The target is PncC, a nicotinamide-nucleotide amidohydrolase from Alphaproteobacteria: MNVTDLLDEAKRLGVMIATAESCTGGMVAAALTDIPGSSAVVERSFVTYTNRAKQEMLGVKPTTLDAVGAVSEEVALEMAEGALAHAPVHLTVSITGIAGPGGSEFKPEGRVCFGLAGSGLPTTTETIEFGALGRDQVRLAARDHALKLLQTGLSRIAENQGG

The starting binder is a nanobody of 120 residues: QLQLVETGGGLVKPGGSLRLSCVVSGFRFSLYSMAWVRQAPGKELEWVSDISGRNGKAYYADSVKGRFTISTDNAKNTLYLQMSSLKPEDTAVYYCARERDTGYGNEAYWGQGTQVTVSS

The site on the target combines a helical surface, carrying the acidic Asp66, Glu73 and Glu74 and the nonpolar Ala67 and Val68, with strand residues such as Arg111 and Thr127 and a loop from Glu105 to Pro108. The nanobody meets it with all three CDR loops and part of its framework. Residues are numbered sequentially along each chain, without an antibody numbering scheme.

Every structure and binding outcome here comes from computation rather than measurement. Each round makes one mutation in the baseline, the best design so far.

## Round 1: S33I

Binder Ser33, in CDR1, shares a backbone-to-backbone hydrogen bond with target Ala67. As far as predicted binding goes, S33I is detrimental. The variant cannot be placed reliably on the target. Isoleucine has the same backbone groups as serine, so the likely trouble is a bulkier side chain where the two chains come close.

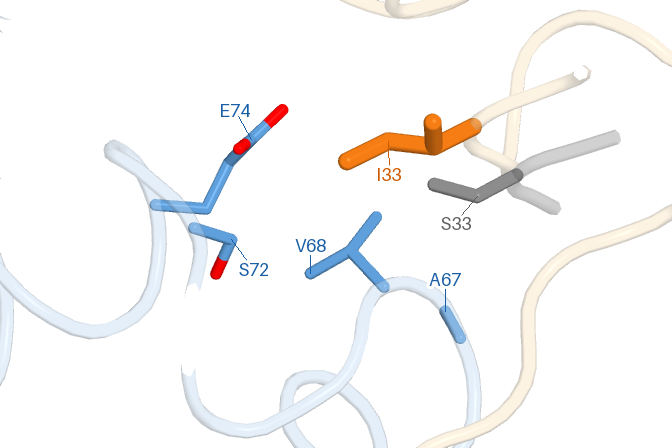
S33I near target Ala67, Val68 and Glu74, with the old side chain gray, the new one orange and target residues blue. Here and below, any dashes link polar atoms that lie close in one sampled model; only those that persist from model to model count as bonds in the text.

## Round 2: R54Y

In CDR2, binder Arg54 hydrogen-bonds to target Thr64 and the Thr63 backbone, and lies against Ala67 and Val68. The prediction for R54Y is a neutral change. Tyrosine only grazes target Glu74, and the binder loses contacts from Asn55 to Glu74 and from Ala97 to Phe106. New ones may compensate: binder Tyr32 bonds to target Asp66, while Trp47 and Glu99 engage target Lys107. The baseline keeps arginine.

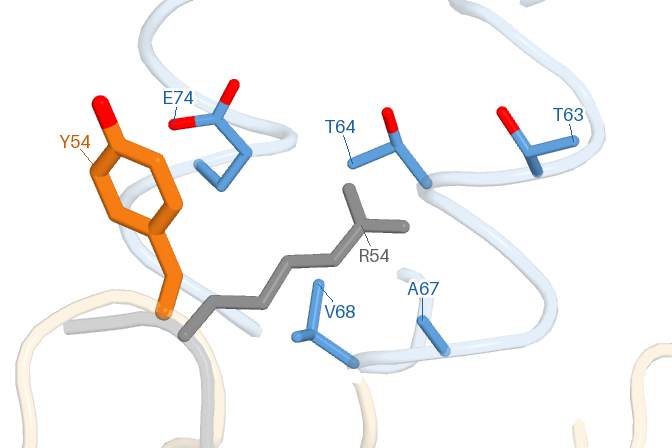
R54Y with target Thr63, Thr64, Ala67, Val68 and Glu74.

## Round 3: S33F

An aromatic ring now replaces binder Ser33, the backbone partner of target Ala67. With S33F, the nanobody is predicted to be a poorer binder than the baseline. No dependable complex emerges. As with isoleucine, the added volume probably obstructs the close approach of the backbones.

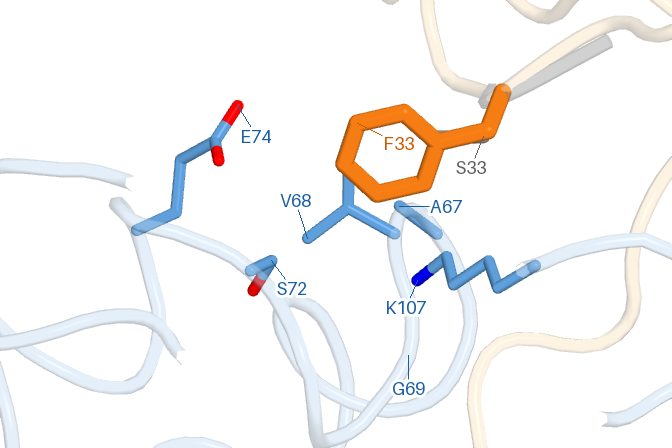
S33F laid onto the baseline pose, near target Ala67, Val68, Gly69 and Lys107.

## Round 4: D50Q

Binder Asp50, in CDR2, forms a salt bridge with target Arg111. Carrying D50Q, the binder is expected to attach less firmly. Its position on the target becomes uncertain. Glutamine can form hydrogen bonds, but it is longer and uncharged, which suggests that polarity alone cannot replace the ion pair.

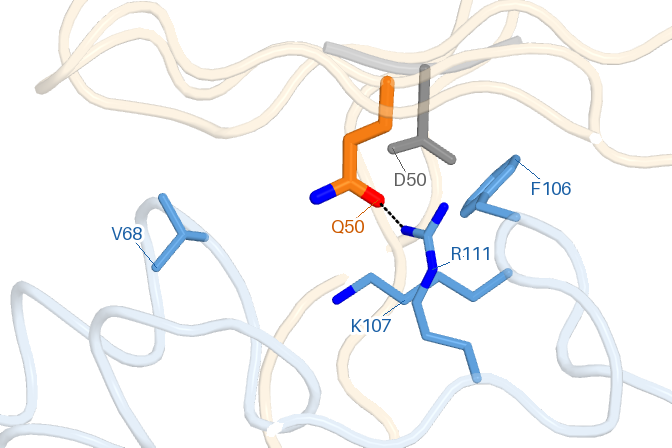
D50Q with target Val68, Phe106, Lys107 and Arg111.

## Round 5: R54H

Histidine replaces binder Arg54, which reaches target Thr63, Thr64, Ala67 and Val68. Judged against the baseline, the R54H variant's predicted hold is looser. It yields no trustworthy binding geometry. Histidine is shorter than arginine and mostly uncharged, but tyrosine gives up arginine's contacts without penalty, so those contacts do not explain the difference.

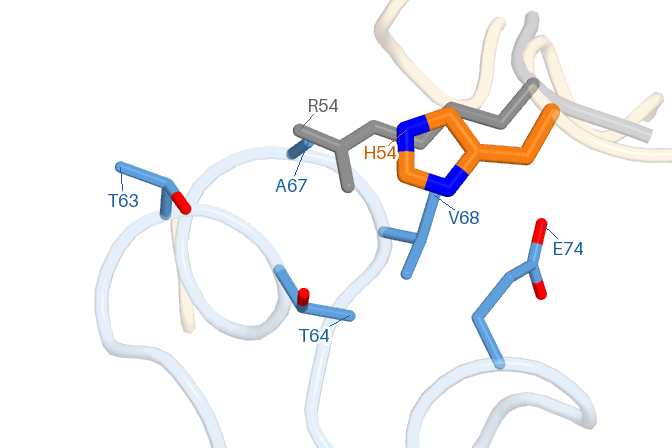
R54H beside target Thr63, Thr64, Ala67, Val68 and Glu74.

## Round 6: Y104K

Binder Tyr104, in CDR3, makes only glancing contact with target Arg52. For predicted binding, Y104K is neutral. Lysine finds no lasting partner, and binder Asn55 loses its hydrogen bond to target Glu74. The position seems peripheral enough for a flexible, positive side chain to avoid the target's arginine. Tyrosine stays.

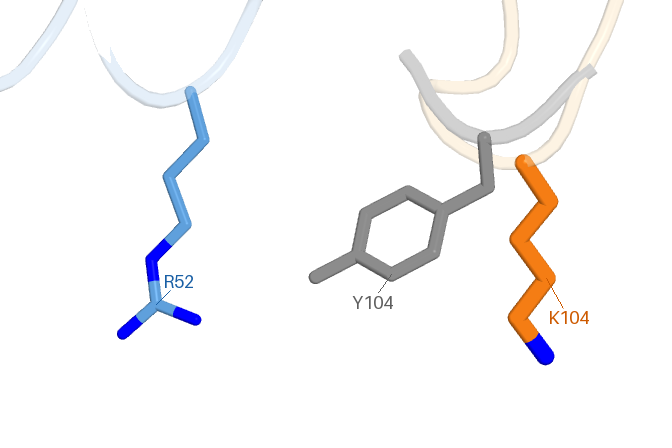
Y104K and target Arg52.

## Round 7: S33T

Threonine adds a methyl group to binder Ser33, whose backbone pairs with that of target Ala67. The computed verdict on S33T is a setback. Although the hydroxyl is preserved, the binder has no well-defined placement. Isoleucine, phenylalanine and threonine are all larger than serine, so lack of room is the simplest shared explanation.

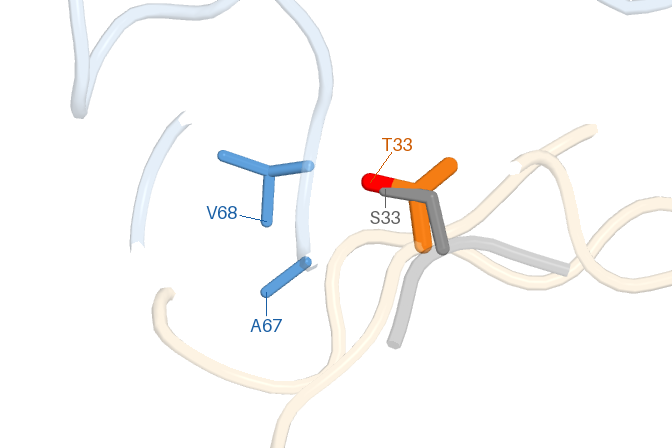
S33T beside target Ala67 and Val68.

## Round 8: S52V

Binder Ser52, in CDR2, hydrogen-bonds to target Glu74. S52V gives what is predicted to be a poorer binder than the baseline. The modelled complex is too uncertain to read contacts from. Valine has no hydroxyl to offer the carboxylate, and this baseline may be unable to spare that bond.

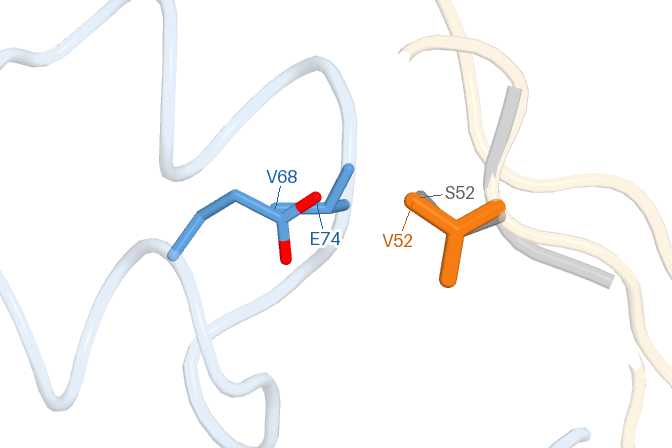
S52V with target Val68 and Glu74.

## Round 9: R100E

In CDR3, binder Arg100 rests against target Asp66 and forms a salt bridge with it. With R100E, the binder is expected to attach less firmly. No reliable arrangement is found. Reversing the charge puts a carboxylate near another carboxylate, probably turning attraction into repulsion.

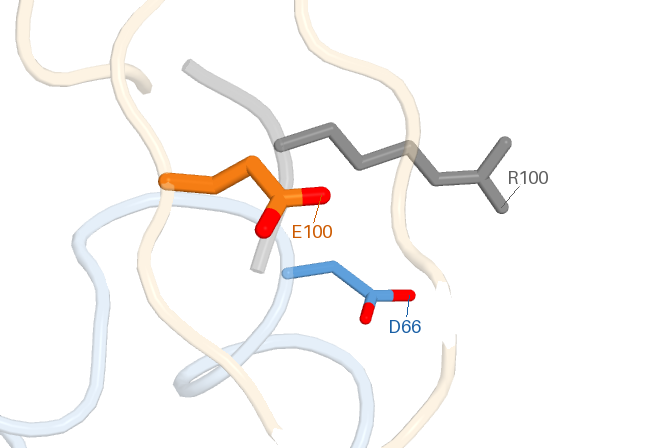
R100E and target Asp66.

## Round 10: Y59E

Binder Tyr59, in CDR2, lies across target Arg111 and Thr127 and hydrogen-bonds to the threonine. Compared with the baseline, the Y59E variant has a looser predicted hold. Its placement is unresolved. Glutamate could in principle pair with Arg111, but it lacks the ring's broad surface and may be repelled by target Glu73 and Glu129.

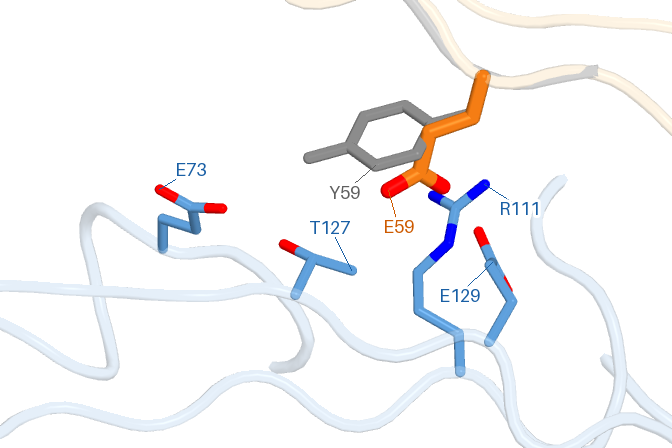
Y59E laid onto the baseline pose, with target Glu73, Arg111, Thr127 and Glu129.

## Round 11: D101Y

Binder Asp101, in CDR3, hydrogen-bonds to target Asn51 and the Ala70 backbone, and touches Gly69. As far as predicted binding goes, D101Y is beneficial, and the variant becomes the baseline.

Tyr101 settles against target Asn51, Leu65 and Asp66, hydrogen-bonds to Gln55, and uses its own backbone to bond with Asp66. Binder Arg98 gains a hydrogen bond to the Asp66 backbone, while binder Asn55 loses its packing against Glu74. The ring probably covers this helical surface better than aspartate does, and removing a negative charge near Asp66 may also help.

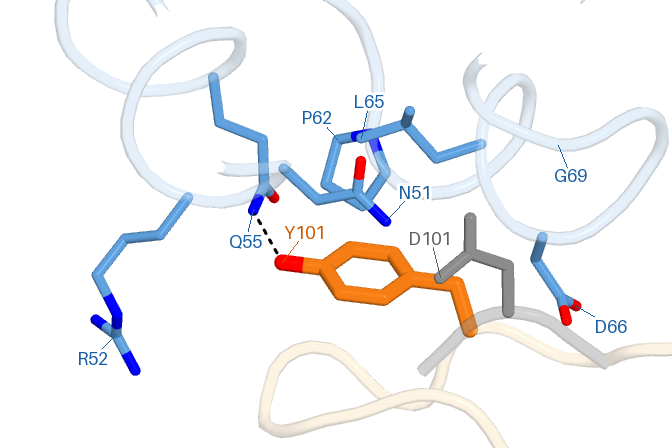
D101Y among target Asn51, Gln55, Leu65, Asp66 and Gly69.

## Round 12: S52V

Valine again replaces binder Ser52, the hydrogen-bond partner of target Glu74, now with Tyr101 present. The prediction for S52V is a neutral change, and serine is retained. Valine just brushes Glu74, and binder Arg54 leaves target Val68. Meanwhile binder Trp47 bonds to the target's Phe106 backbone, and binder Tyr59 reaches target Glu129.

The contrast with round 8 shows that a mutation's cost depends on its background. Tyr101 may anchor the complex well enough to make the serine's bond dispensable.

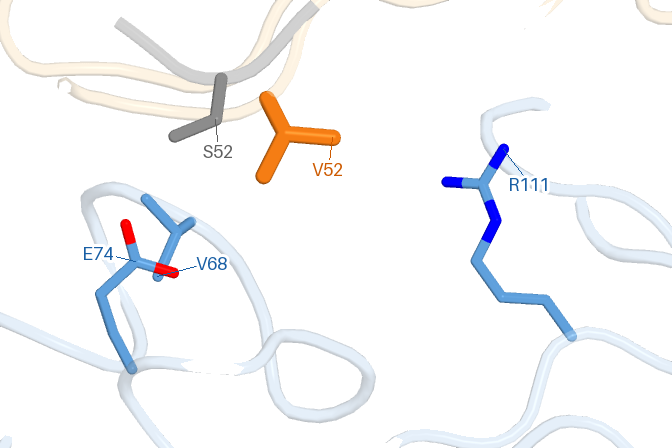
S52V with target Val68, Glu74 and Arg111.

## Round 13: D50S

Serine replaces binder Asp50, the salt-bridge partner of target Arg111. With D50S, the nanobody is predicted to be a far poorer binder than the baseline. It no longer takes up a credible position. Since a smaller neutral residue suffers as well as the larger glutamine, the missing charge is a likelier cause than crowding.

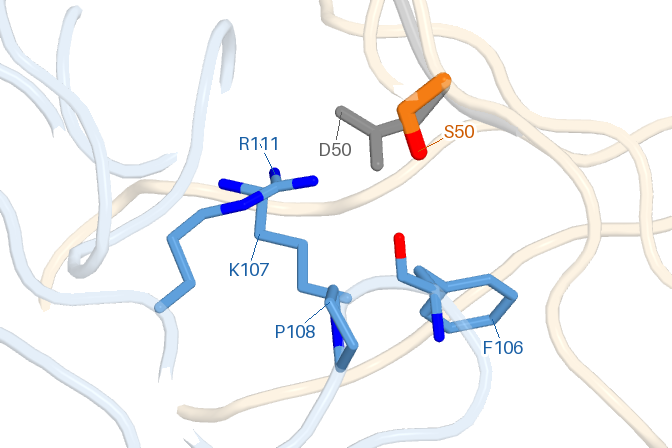
D50S laid onto the baseline pose, with target Phe106, Lys107, Pro108 and Arg111.

## Round 14: Y32R

Binder Tyr32, in CDR1, sits against target Asp66 and Ala67. Carrying Y32R, the binder is expected to attach about as firmly as before. Arginine keeps the Ala67 contact, forms a salt bridge with Asp66 and hydrogen-bonds to its backbone. Binder Arg98 and Arg100 already pair with that aspartate, so another positive charge may add little. The baseline is unchanged.

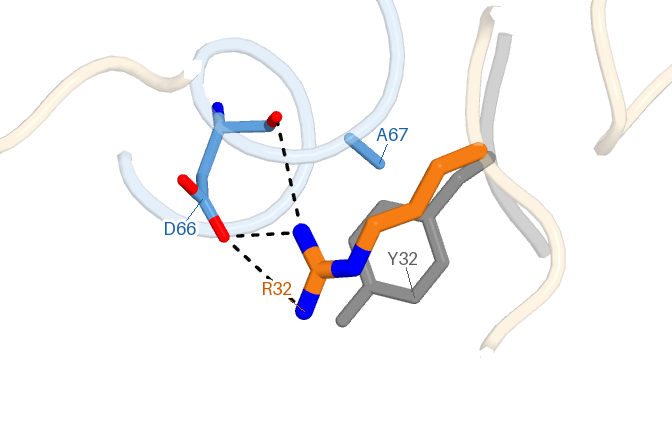
Y32R beside target Asp66 and Ala67.

## Round 15: R98M

Binder Arg98, near the start of CDR3, forms a salt bridge with target Asp66 and a hydrogen bond to its backbone. Judged against the baseline, the R98M variant's predicted hold is far firmer, and the mutation is carried forward.

Methionine gives up those bonds and only skims target Phe106. Hydrogen bonds appear elsewhere, from binder Tyr32 to target Asp66, from Trp47 to the Phe106 backbone, and from the Asn55 backbone to Glu74. Methionine's own contact does not explain so large a gain. Removing arginine may ease crowding around Asp66 and let the loops seat better.

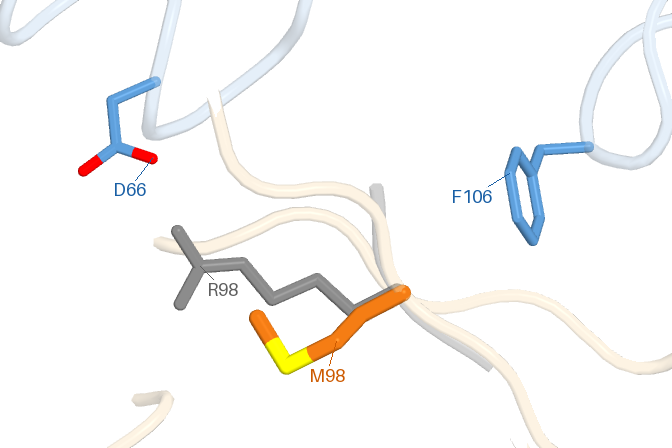
R98M with target Asp66 and Phe106.

## Round 16: D50Y

Tyrosine takes the place of binder Asp50, which pairs with target Arg111. For predicted binding, D50Y is strongly detrimental. No convincing complex results. The ring may clash with its surroundings, but the likely cause common to all three replacements here is the loss of negative charge opposite Arg111.

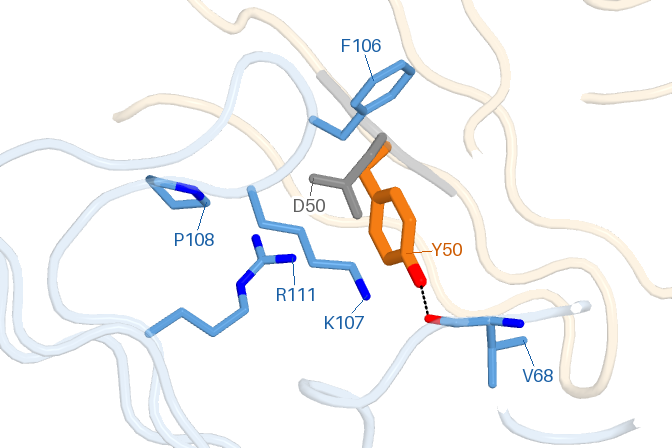
D50Y near target Val68, Phe106, Lys107, Pro108 and Arg111.

## Round 17: E99N

Binder Glu99, in CDR3, leans on target Phe106. The computed verdict on E99N is an improvement, and it joins the baseline. Asparagine lies against target Glu105 instead, and binder Ala35 and Trp47 lose their contacts with Phe106. These shifts do not account for the gain. A plausible reason is that a neutral amide suits the neighbourhood of Glu105 better than another acid does.

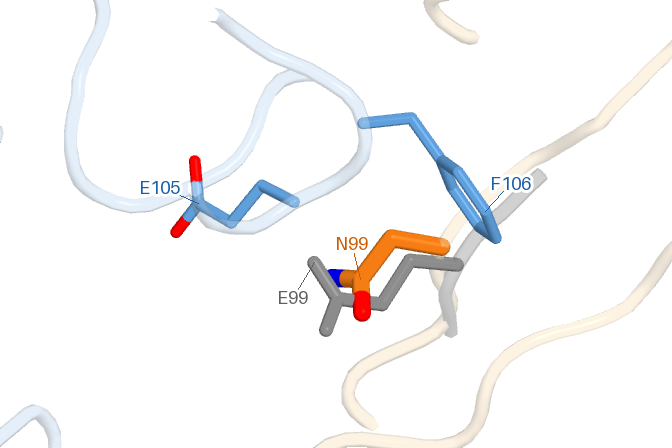
E99N with target Glu105 and Phe106.

## Round 18: Y32I

Binder Tyr32 now hydrogen-bonds to target Asp66 as well as resting on Asp66 and Ala67. Y32I is predicted to make a poorer binder than the baseline, so tyrosine stays. Isoleucine keeps only the Ala67 contact, although binder Arg54 gains a bond to target Thr64 and Tyr101 presses against target Gln55. Arginine, tolerated in an earlier baseline, can hydrogen-bond to Asp66 as tyrosine does, so losing that polar contact is the likely cost.

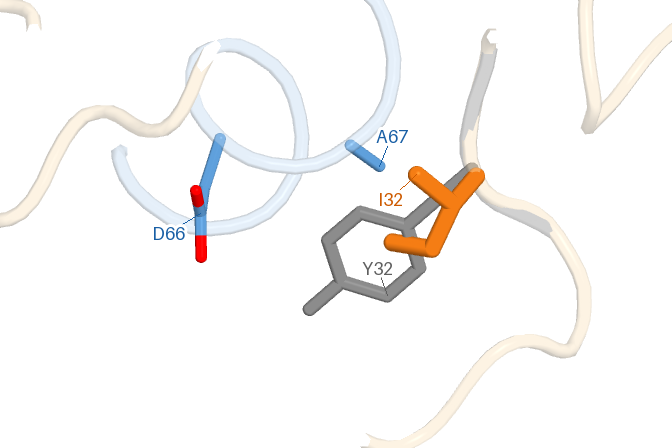
Y32I beside target Asp66 and Ala67.

## The resulting design

The best design carries D101Y, R98M and E99N, all in CDR3, and is predicted to bind far better than the start, with a confidently modelled interface.

Its sequence is: QLQLVETGGGLVKPGGSLRLSCVVSGFRFSLYSMAWVRQAPGKELEWVSDISGRNGKAYYADSVKGRFTISTDNAKNTLYLQMSSLKPEDTAVYYCAMNRYTGYGNEAYWGQGTQVTVSS

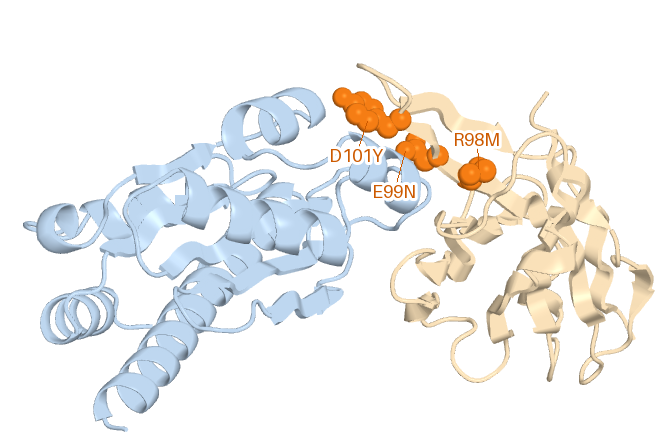
The whole final complex, with the target pale blue, the binder pale orange and the side chains that differ from the start as orange spheres.

## What the target wants

In CDR1 and CDR2, the predictions favor a small serine at binder position 33, where the backbone meets target Ala67, aspartate at 50 opposite target Arg111, and tyrosine at 59 across Arg111 and Thr127. Binder Ser52 suits target Glu74, though its importance depends on the background. Position 54 accepts arginine or tyrosine but fares worse with histidine, and position 104 tolerates lysine.

Around target Asp66, they favor a hydrogen-bonding side chain at binder position 32, arginine at 100 and tyrosine at 101. Toward target Glu105 and Phe106, they favor uncharged residues, with methionine at 98 and asparagine at 99.

The changes to avoid, by these predictions, are added bulk at 33, loss of the charge at 50, a purely aliphatic side chain at 32, and acidic residues at 59 or at 99 to 101.